# Reading a minibinder interface on an H-NS-like protein

The target is a DNA-binding protein from Pseudomonadota that contains an H-NS-like C-terminal domain. The site lies along its N-terminal helices, which a 91-residue minibinder meets with its second and fourth helices.

Target sequence: MSIDLSKFTPAELEALVAEANKQRKALFRQQLGDARRQVTQYAKSLGYTIEDLFGGGGKGEKAPVKYQNPANPSQTWSGRGKRPGWFKDALAAGKSKEDLAV

Starting binder: SEEEEDIENDPEVEARVRDEVNALMALLRAQAGGAPAAAEEEEEEEEEGNSPEARMRRPLRRFAKKIFKKIVRQQRRMDKLINKIAAAANQ

All structures and outcomes here come from a model, and none was measured. Mutations are always in the binder. Each design is built on and compared with the reference, the best design so far.

## Helix 2 and helix 4

What happens with p.Ala32Gln in helix 2 and p.Ala35Arg in the following loop?

Prediction: The pair is predicted to be tolerated, and the reference stays. Gln32 keeps alanine's contact with target Ile50 and adds Glu51, to no evident benefit. Position 35 makes no lasting contact either way.

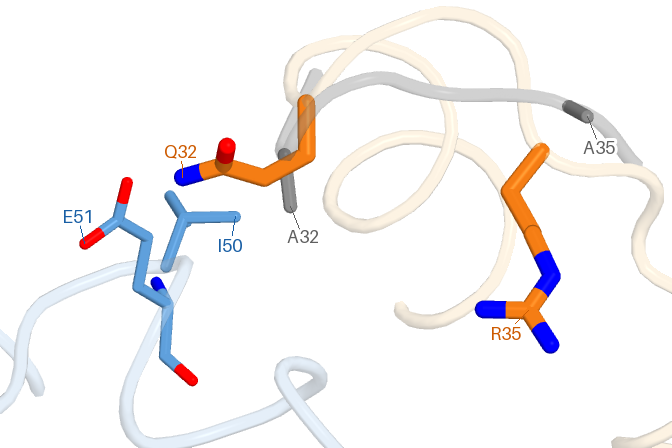
Mutations p.Ala32Gln and p.Ala35Arg near target Ile50 and Glu51, with old side chains gray, new ones orange and target residues blue. Only one of the repeated predictions is pictured each time, with dashes for its possible hydrogen bonds; the discussion ignores those that don't recur across predictions.

How do p.Leu60Tyr and p.Ile85Val, both in helix 4, fare?

Prediction: Computed binding goes down. Tyr60 retains target Ala43 and Leu53 but loses Val39, while the shorter Val85 keeps target Val17 but loses Leu16. Either gap in hydrophobic packing could be responsible.

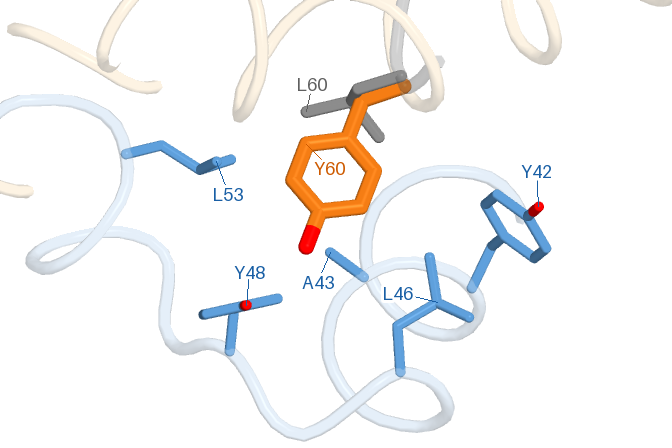
Mutation p.Leu60Tyr near target Tyr42, Ala43 and Leu53.

What about p.Glu20Leu in helix 2 with p.Pro59Lys in helix 4?

Prediction: This design outperforms in silico and becomes the reference. Position 20 trades contact with target Leu32 and a salt bridge to Arg36 for packing against Arg36 and Val39. Proline only grazed target Tyr42, whereas Lys59 lies against Leu46 as the binder shifts. Added nonpolar contact may help, as may removing a proline from a helix.

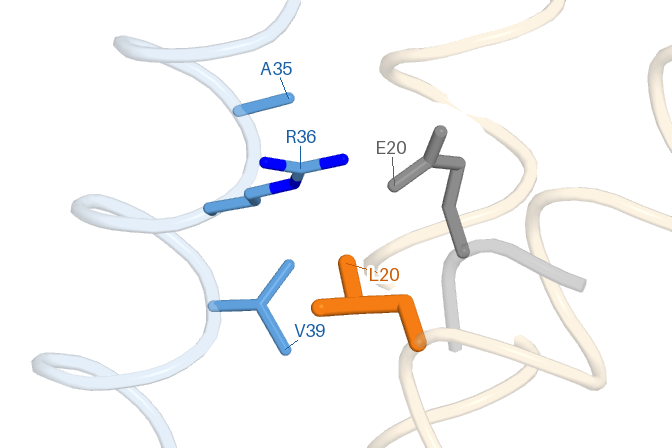
Mutation p.Glu20Leu near target Ala35, Arg36 and Val39.

Suppose p.Arg16Gln in helix 2 joins p.Ala54Ser, p.Gln74Glu and p.Ala89Val in helix 4?

Prediction: Predicted binding is weaker. Arg16 rested on target Phe28 and Leu32, but glutamine only brushes Leu32, a plausible cost. Position 54 remains off the interface, Glu74 preserves the hydrogen bond to target Gln31, and Val89 touches target Glu14 as well as Leu13.

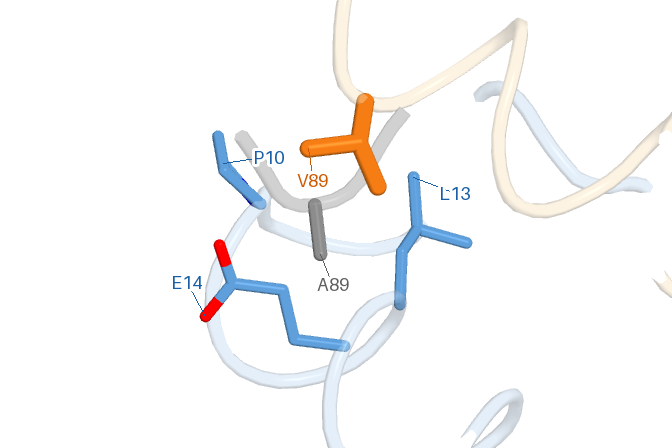
Mutation p.Ala89Val near target Pro10, Leu13 and Glu14.

How much do p.Ile71Val and p.Ala86Ile in helix 4 matter?

Prediction: They are predicted to be severely damaging. Val71 still meets target Phe28 and Gln31, and Ile86 firms up a faint contact with target Val17. Between them, however, binder Gln75 loses its hydrogen bonds to target Arg24, and binder Met78 leaves target Leu27. The altered bulk may unsettle the helix.

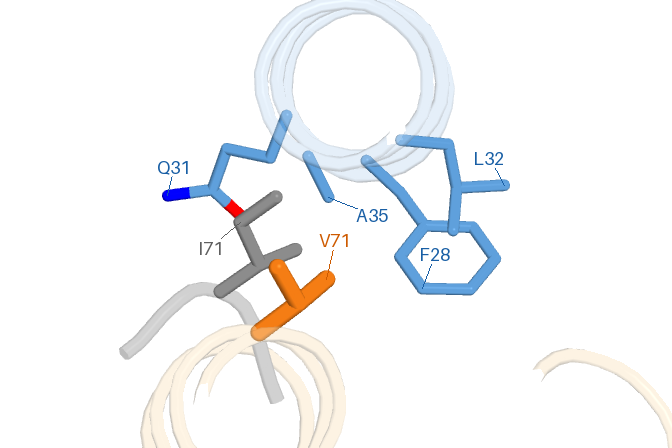
Mutation p.Ile71Val near target Phe28 and Gln31.

What follows from p.Arg16Glu in helix 2 and p.Met56Ala in helix 4?

Prediction: The design underperforms in silico. Glu16 lets go of target Phe28 and Leu32. Methionine spanned target Ala43, Leu46, Tyr48 and Leu53, while alanine reaches only Tyr48, probably leaving this hydrophobic patch underfilled.

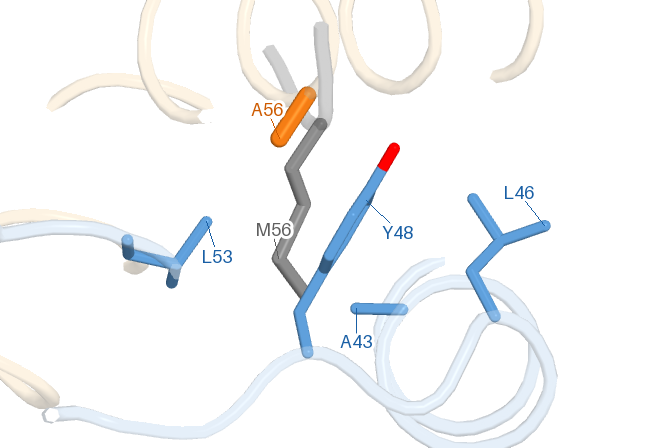
Mutation p.Met56Ala near target Ala43, Leu46, Tyr48 and Leu53.

And p.Leu20Arg in helix 2, with p.Glu53Asp, p.Phe63Val and p.Ile67Leu in helix 4?

Prediction: The set is predicted to impair binding. In a shifted pose, Arg20 moves from target Arg36 and Val39 to Phe28, and Asp53 from target Phe54 to Leu53. Leu67 still meets target Ala35 and Gln38. Val63 keeps target Tyr42 but loses Gln38 and Val39, suggesting that the broad aromatic ring was useful.

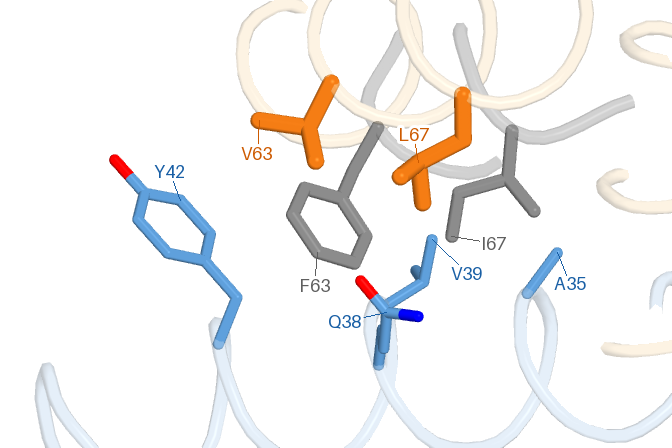
Mutations p.Ile67Leu and p.Phe63Val near target Ala35, Gln38, Val39 and Tyr42.

## The surfaces facing target Arg36 and Leu5

Where do p.Gln31Glu in helix 2, p.Ala35Ile in the loop, and p.Asp79Glu and p.Ala88Leu in helix 4 lead?

Prediction: Computed binding goes up, making this the new reference. Position 31, previously unengaged, forms a salt bridge with target Arg36. Glu79 keeps aspartate's bridge to target Arg24 and adds packing against it. Leu88 offers target Leu5 more hydrophobic surface than alanine did, while position 35 stays unengaged. The pose also moves, bringing binder Leu20 onto target Phe28, so no single mutation can take the credit.

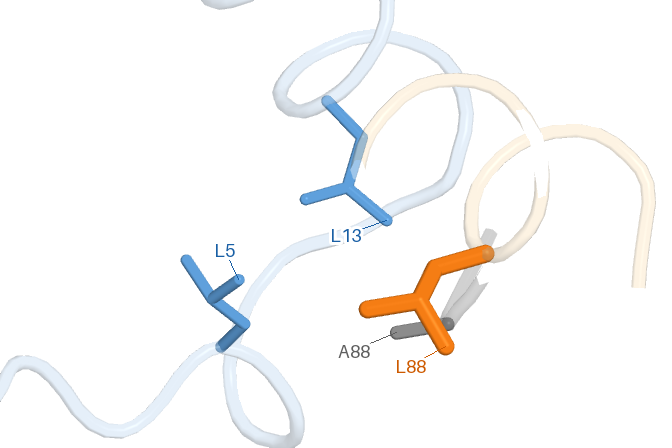
Mutation p.Ala88Leu near target Leu5 and Leu13.

What of p.Glu31Tyr and p.Ala32Lys in helix 2, with p.Pro52Tyr and p.Arg57Met in helix 4?

Prediction: Predicted binding is much weaker. The binder shifts, and uncharged Tyr31 exchanges the bridge to target Arg36 for contact with Tyr48. Lys32 leaves target Ile50 and Phe54, and Tyr52 loses proline's faint touch on target Tyr48. Met57 abandons target Leu53 and Phe54, and its side chain cannot supply arginine's hydrogen bond to the Leu53 backbone.

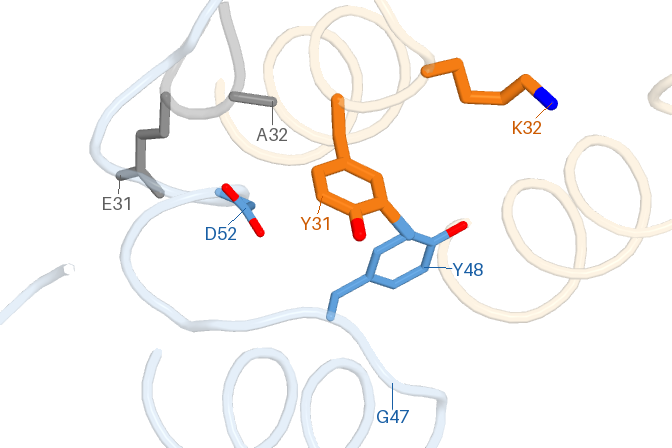
Mutations p.Ala32Lys and p.Glu31Tyr near target Gly47, Tyr48 and Asp52.

What do p.Leu24Val in helix 2 and p.Leu88Ser in helix 4 do?

Prediction: They are predicted to be damaging. Val24 keeps target Val39 but swaps Arg36 for Thr40, and binder Glu31 loses its salt bridge. Ser88 still touches target Leu5, though a small polar group is probably a poorer partner.

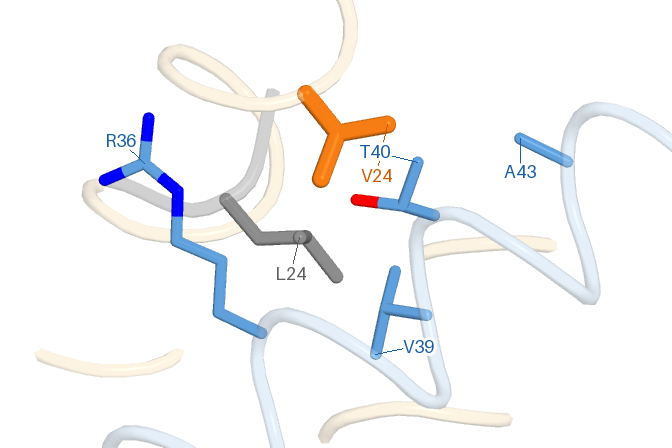
Mutation p.Leu24Val near target Arg36, Val39 and Thr40.

How does p.Glu48Gly in helix 3 combine with p.Leu88Ala in helix 4?

Prediction: Computed binding falls. Position 48 is off the interface before and after, and Ala88 still meets target Leu5, yet the pose shifts and binder Glu31 loses its bridge. Reduced bulk at 88 could explain this, but glycine may also loosen helix 3.

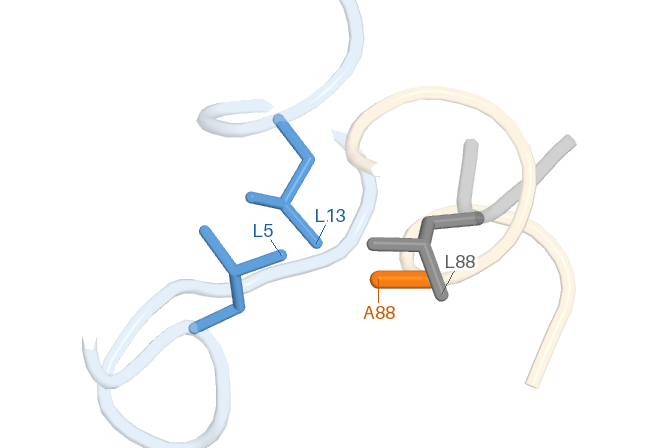
Mutation p.Leu88Ala near target Leu5 and Leu13.

## Around target Phe54 and along helix 4

What is the effect of p.Arg57Glu and p.Ala64Phe in helix 4?

Prediction: The design underperforms badly in silico. Phe64 presses on target Val39, which alanine only skimmed, and the binder shifts. Glu57 loses both the backbone hydrogen bond to target Leu53 and the packing on Leu53 and Phe54. As with methionine earlier, this suggests that arginine anchors this end, though the bulky ring may also contribute.

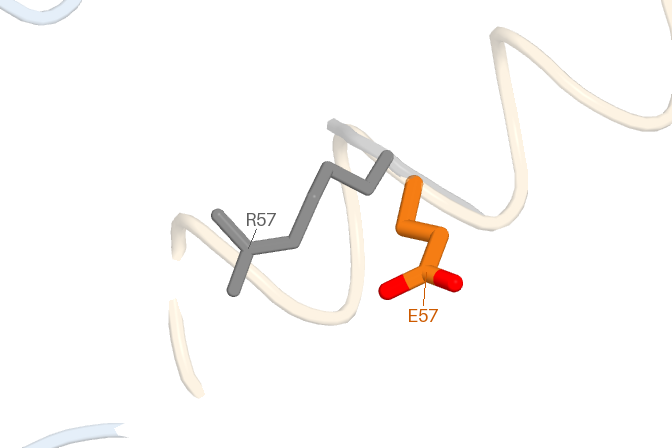
Mutation p.Arg57Glu, with no target residue close enough to be drawn.

What about p.Arg29Thr in helix 2 and p.Ala89Ile in helix 4?

Prediction: Computed binding is about unchanged, so the reference stands. Thr29 maintains contact with target Phe54. Ile89 adds target Glu14 to Leu13, while binder Ile85 slips off Leu13. Both positions appear to have some latitude.

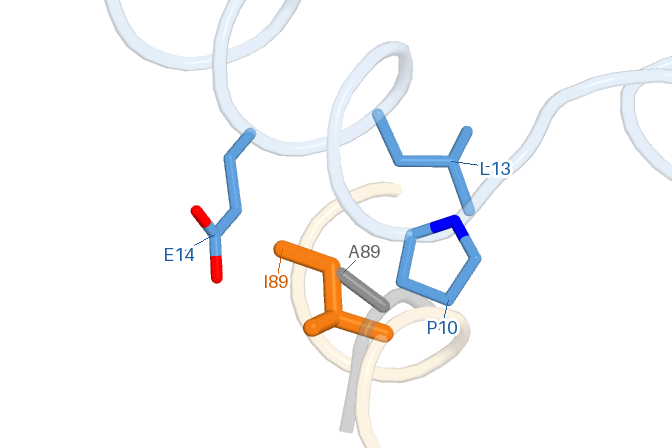
Mutation p.Ala89Ile near target Pro10, Leu13 and Glu14.

Now take p.Pro52Phe, p.Met56Ile, p.Gln75Lys and p.Ala89Ile, all in helix 4: what results?

Prediction: These are predicted to impair binding greatly. The pose changes, Phe52 moves from the edge of target Tyr48 to Phe54, and Ile89 again adds target Glu14. Branched Ile56 keeps target Leu46 and gains Ile50, but loses Tyr42, Ala43, Tyr48 and Leu53. Lys75 keeps target Phe28 but forfeits glutamine's hydrogen bonds to Arg24, whose positive charge may repel it.

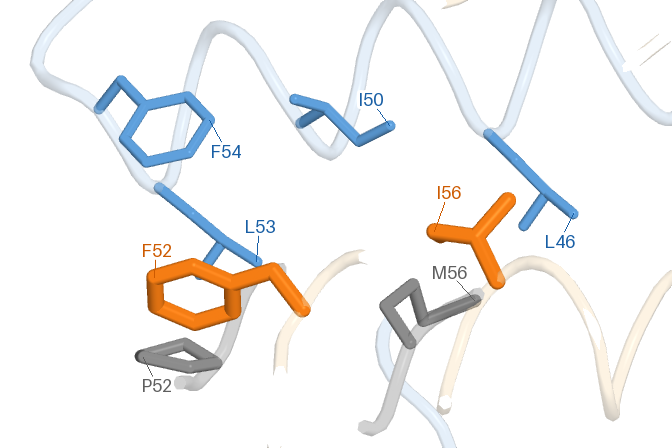
Mutations p.Met56Ile and p.Pro52Phe near target Leu46, Ile50, Leu53 and Phe54.

How does p.Glu41Tyr in helix 3 fare with p.Glu53Ile, p.Ile67Tyr and p.Ile71Thr in helix 4?

Prediction: Predicted binding is weaker. Position 41 stays off the interface, and Ile53 adds target Tyr48 to Leu53. Tyr67 retains target Ala35 and Gln38, adding Asp34 and a hydrogen bond to the Gln31 backbone. Thr71 still meets target Phe28 and Gln31 but, like valine, is smaller than isoleucine. That may outweigh the gains, as may binder Met56 leaving target Tyr42 and binder Arg57 no longer lying against target Leu53.

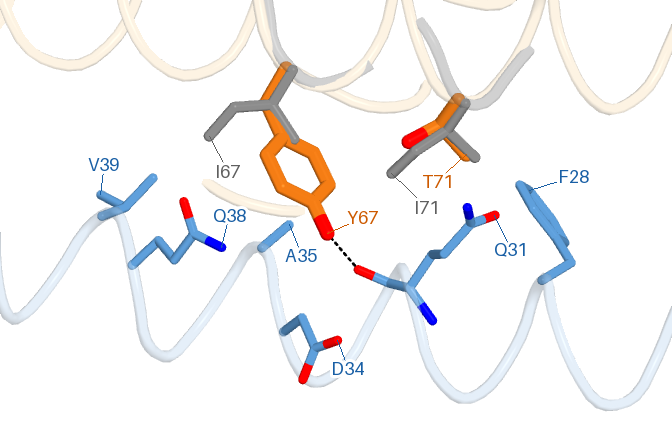
Mutations p.Ile67Tyr and p.Ile71Thr near target Phe28, Gln31, Asp34, Ala35 and Gln38.

What happens with p.Arg29Leu in helix 2 and p.Leu88Met in helix 4?

Prediction: Computed binding goes down. Leu29 still touches target Phe54 and Met88 still touches target Leu5, so their own contacts do not explain the drop. Binder Met25 and Ala32 do lose target Phe54, hinting at disturbed packing.

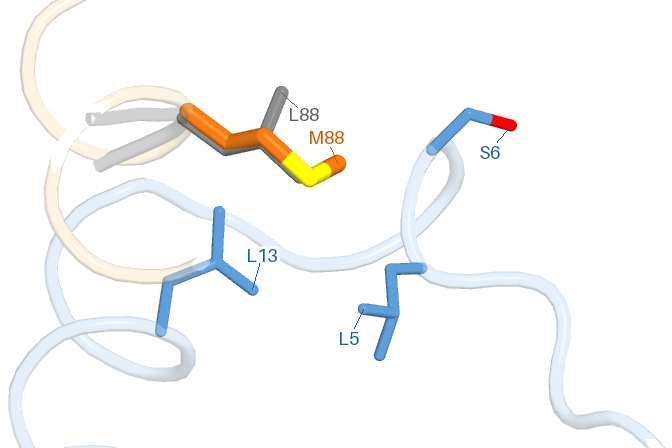
Mutation p.Leu88Met near target Leu5, Ser6 and Leu13.

## The whole interface

The best design carries p.Glu20Leu, p.Gln31Glu, p.Ala35Ile, p.Pro59Lys, p.Asp79Glu and p.Ala88Leu. It far outperforms the starting binder in silico, with a confidently modelled interface.

Final binder: SEEEEDIENDPEVEARVRDLVNALMALLRAEAGGIPAAAEEEEEEEEEGNSPEARMRRKLRRFAKKIFKKIVRQQRRMEKLINKIAALANQ

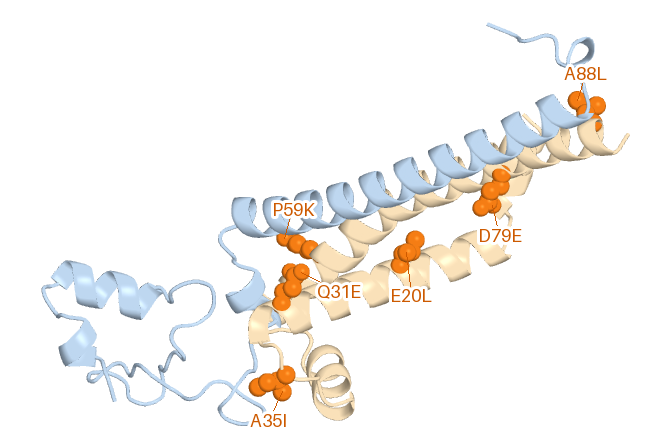
The final complex, with the target pale blue, the binder pale orange and side chains that differ from the start as orange spheres.

Because mutations always came in groups, preferences at single positions remain inferences. The predictions favor a long hydrophobic face: binder Leu24, Met56, Leu60 and Phe63 against the target's Val39 to Leu53 stretch, binder Leu20 and Ile71 on target Phe28, binder Ile85 on target Val17, and binder Leu88 on target Leu5.

They also favor well-placed polar partners: binder Glu31 for target Arg36, binder Gln75 and Glu79 for target Arg24, and binder Arg57 for the target Leu53 backbone. They disfavor shrinking the hydrophobic side chains, replacing Arg57 and putting positive charge beside the target's arginines. Extra contacts alone do not ensure stronger predicted binding, particularly when established ones are lost.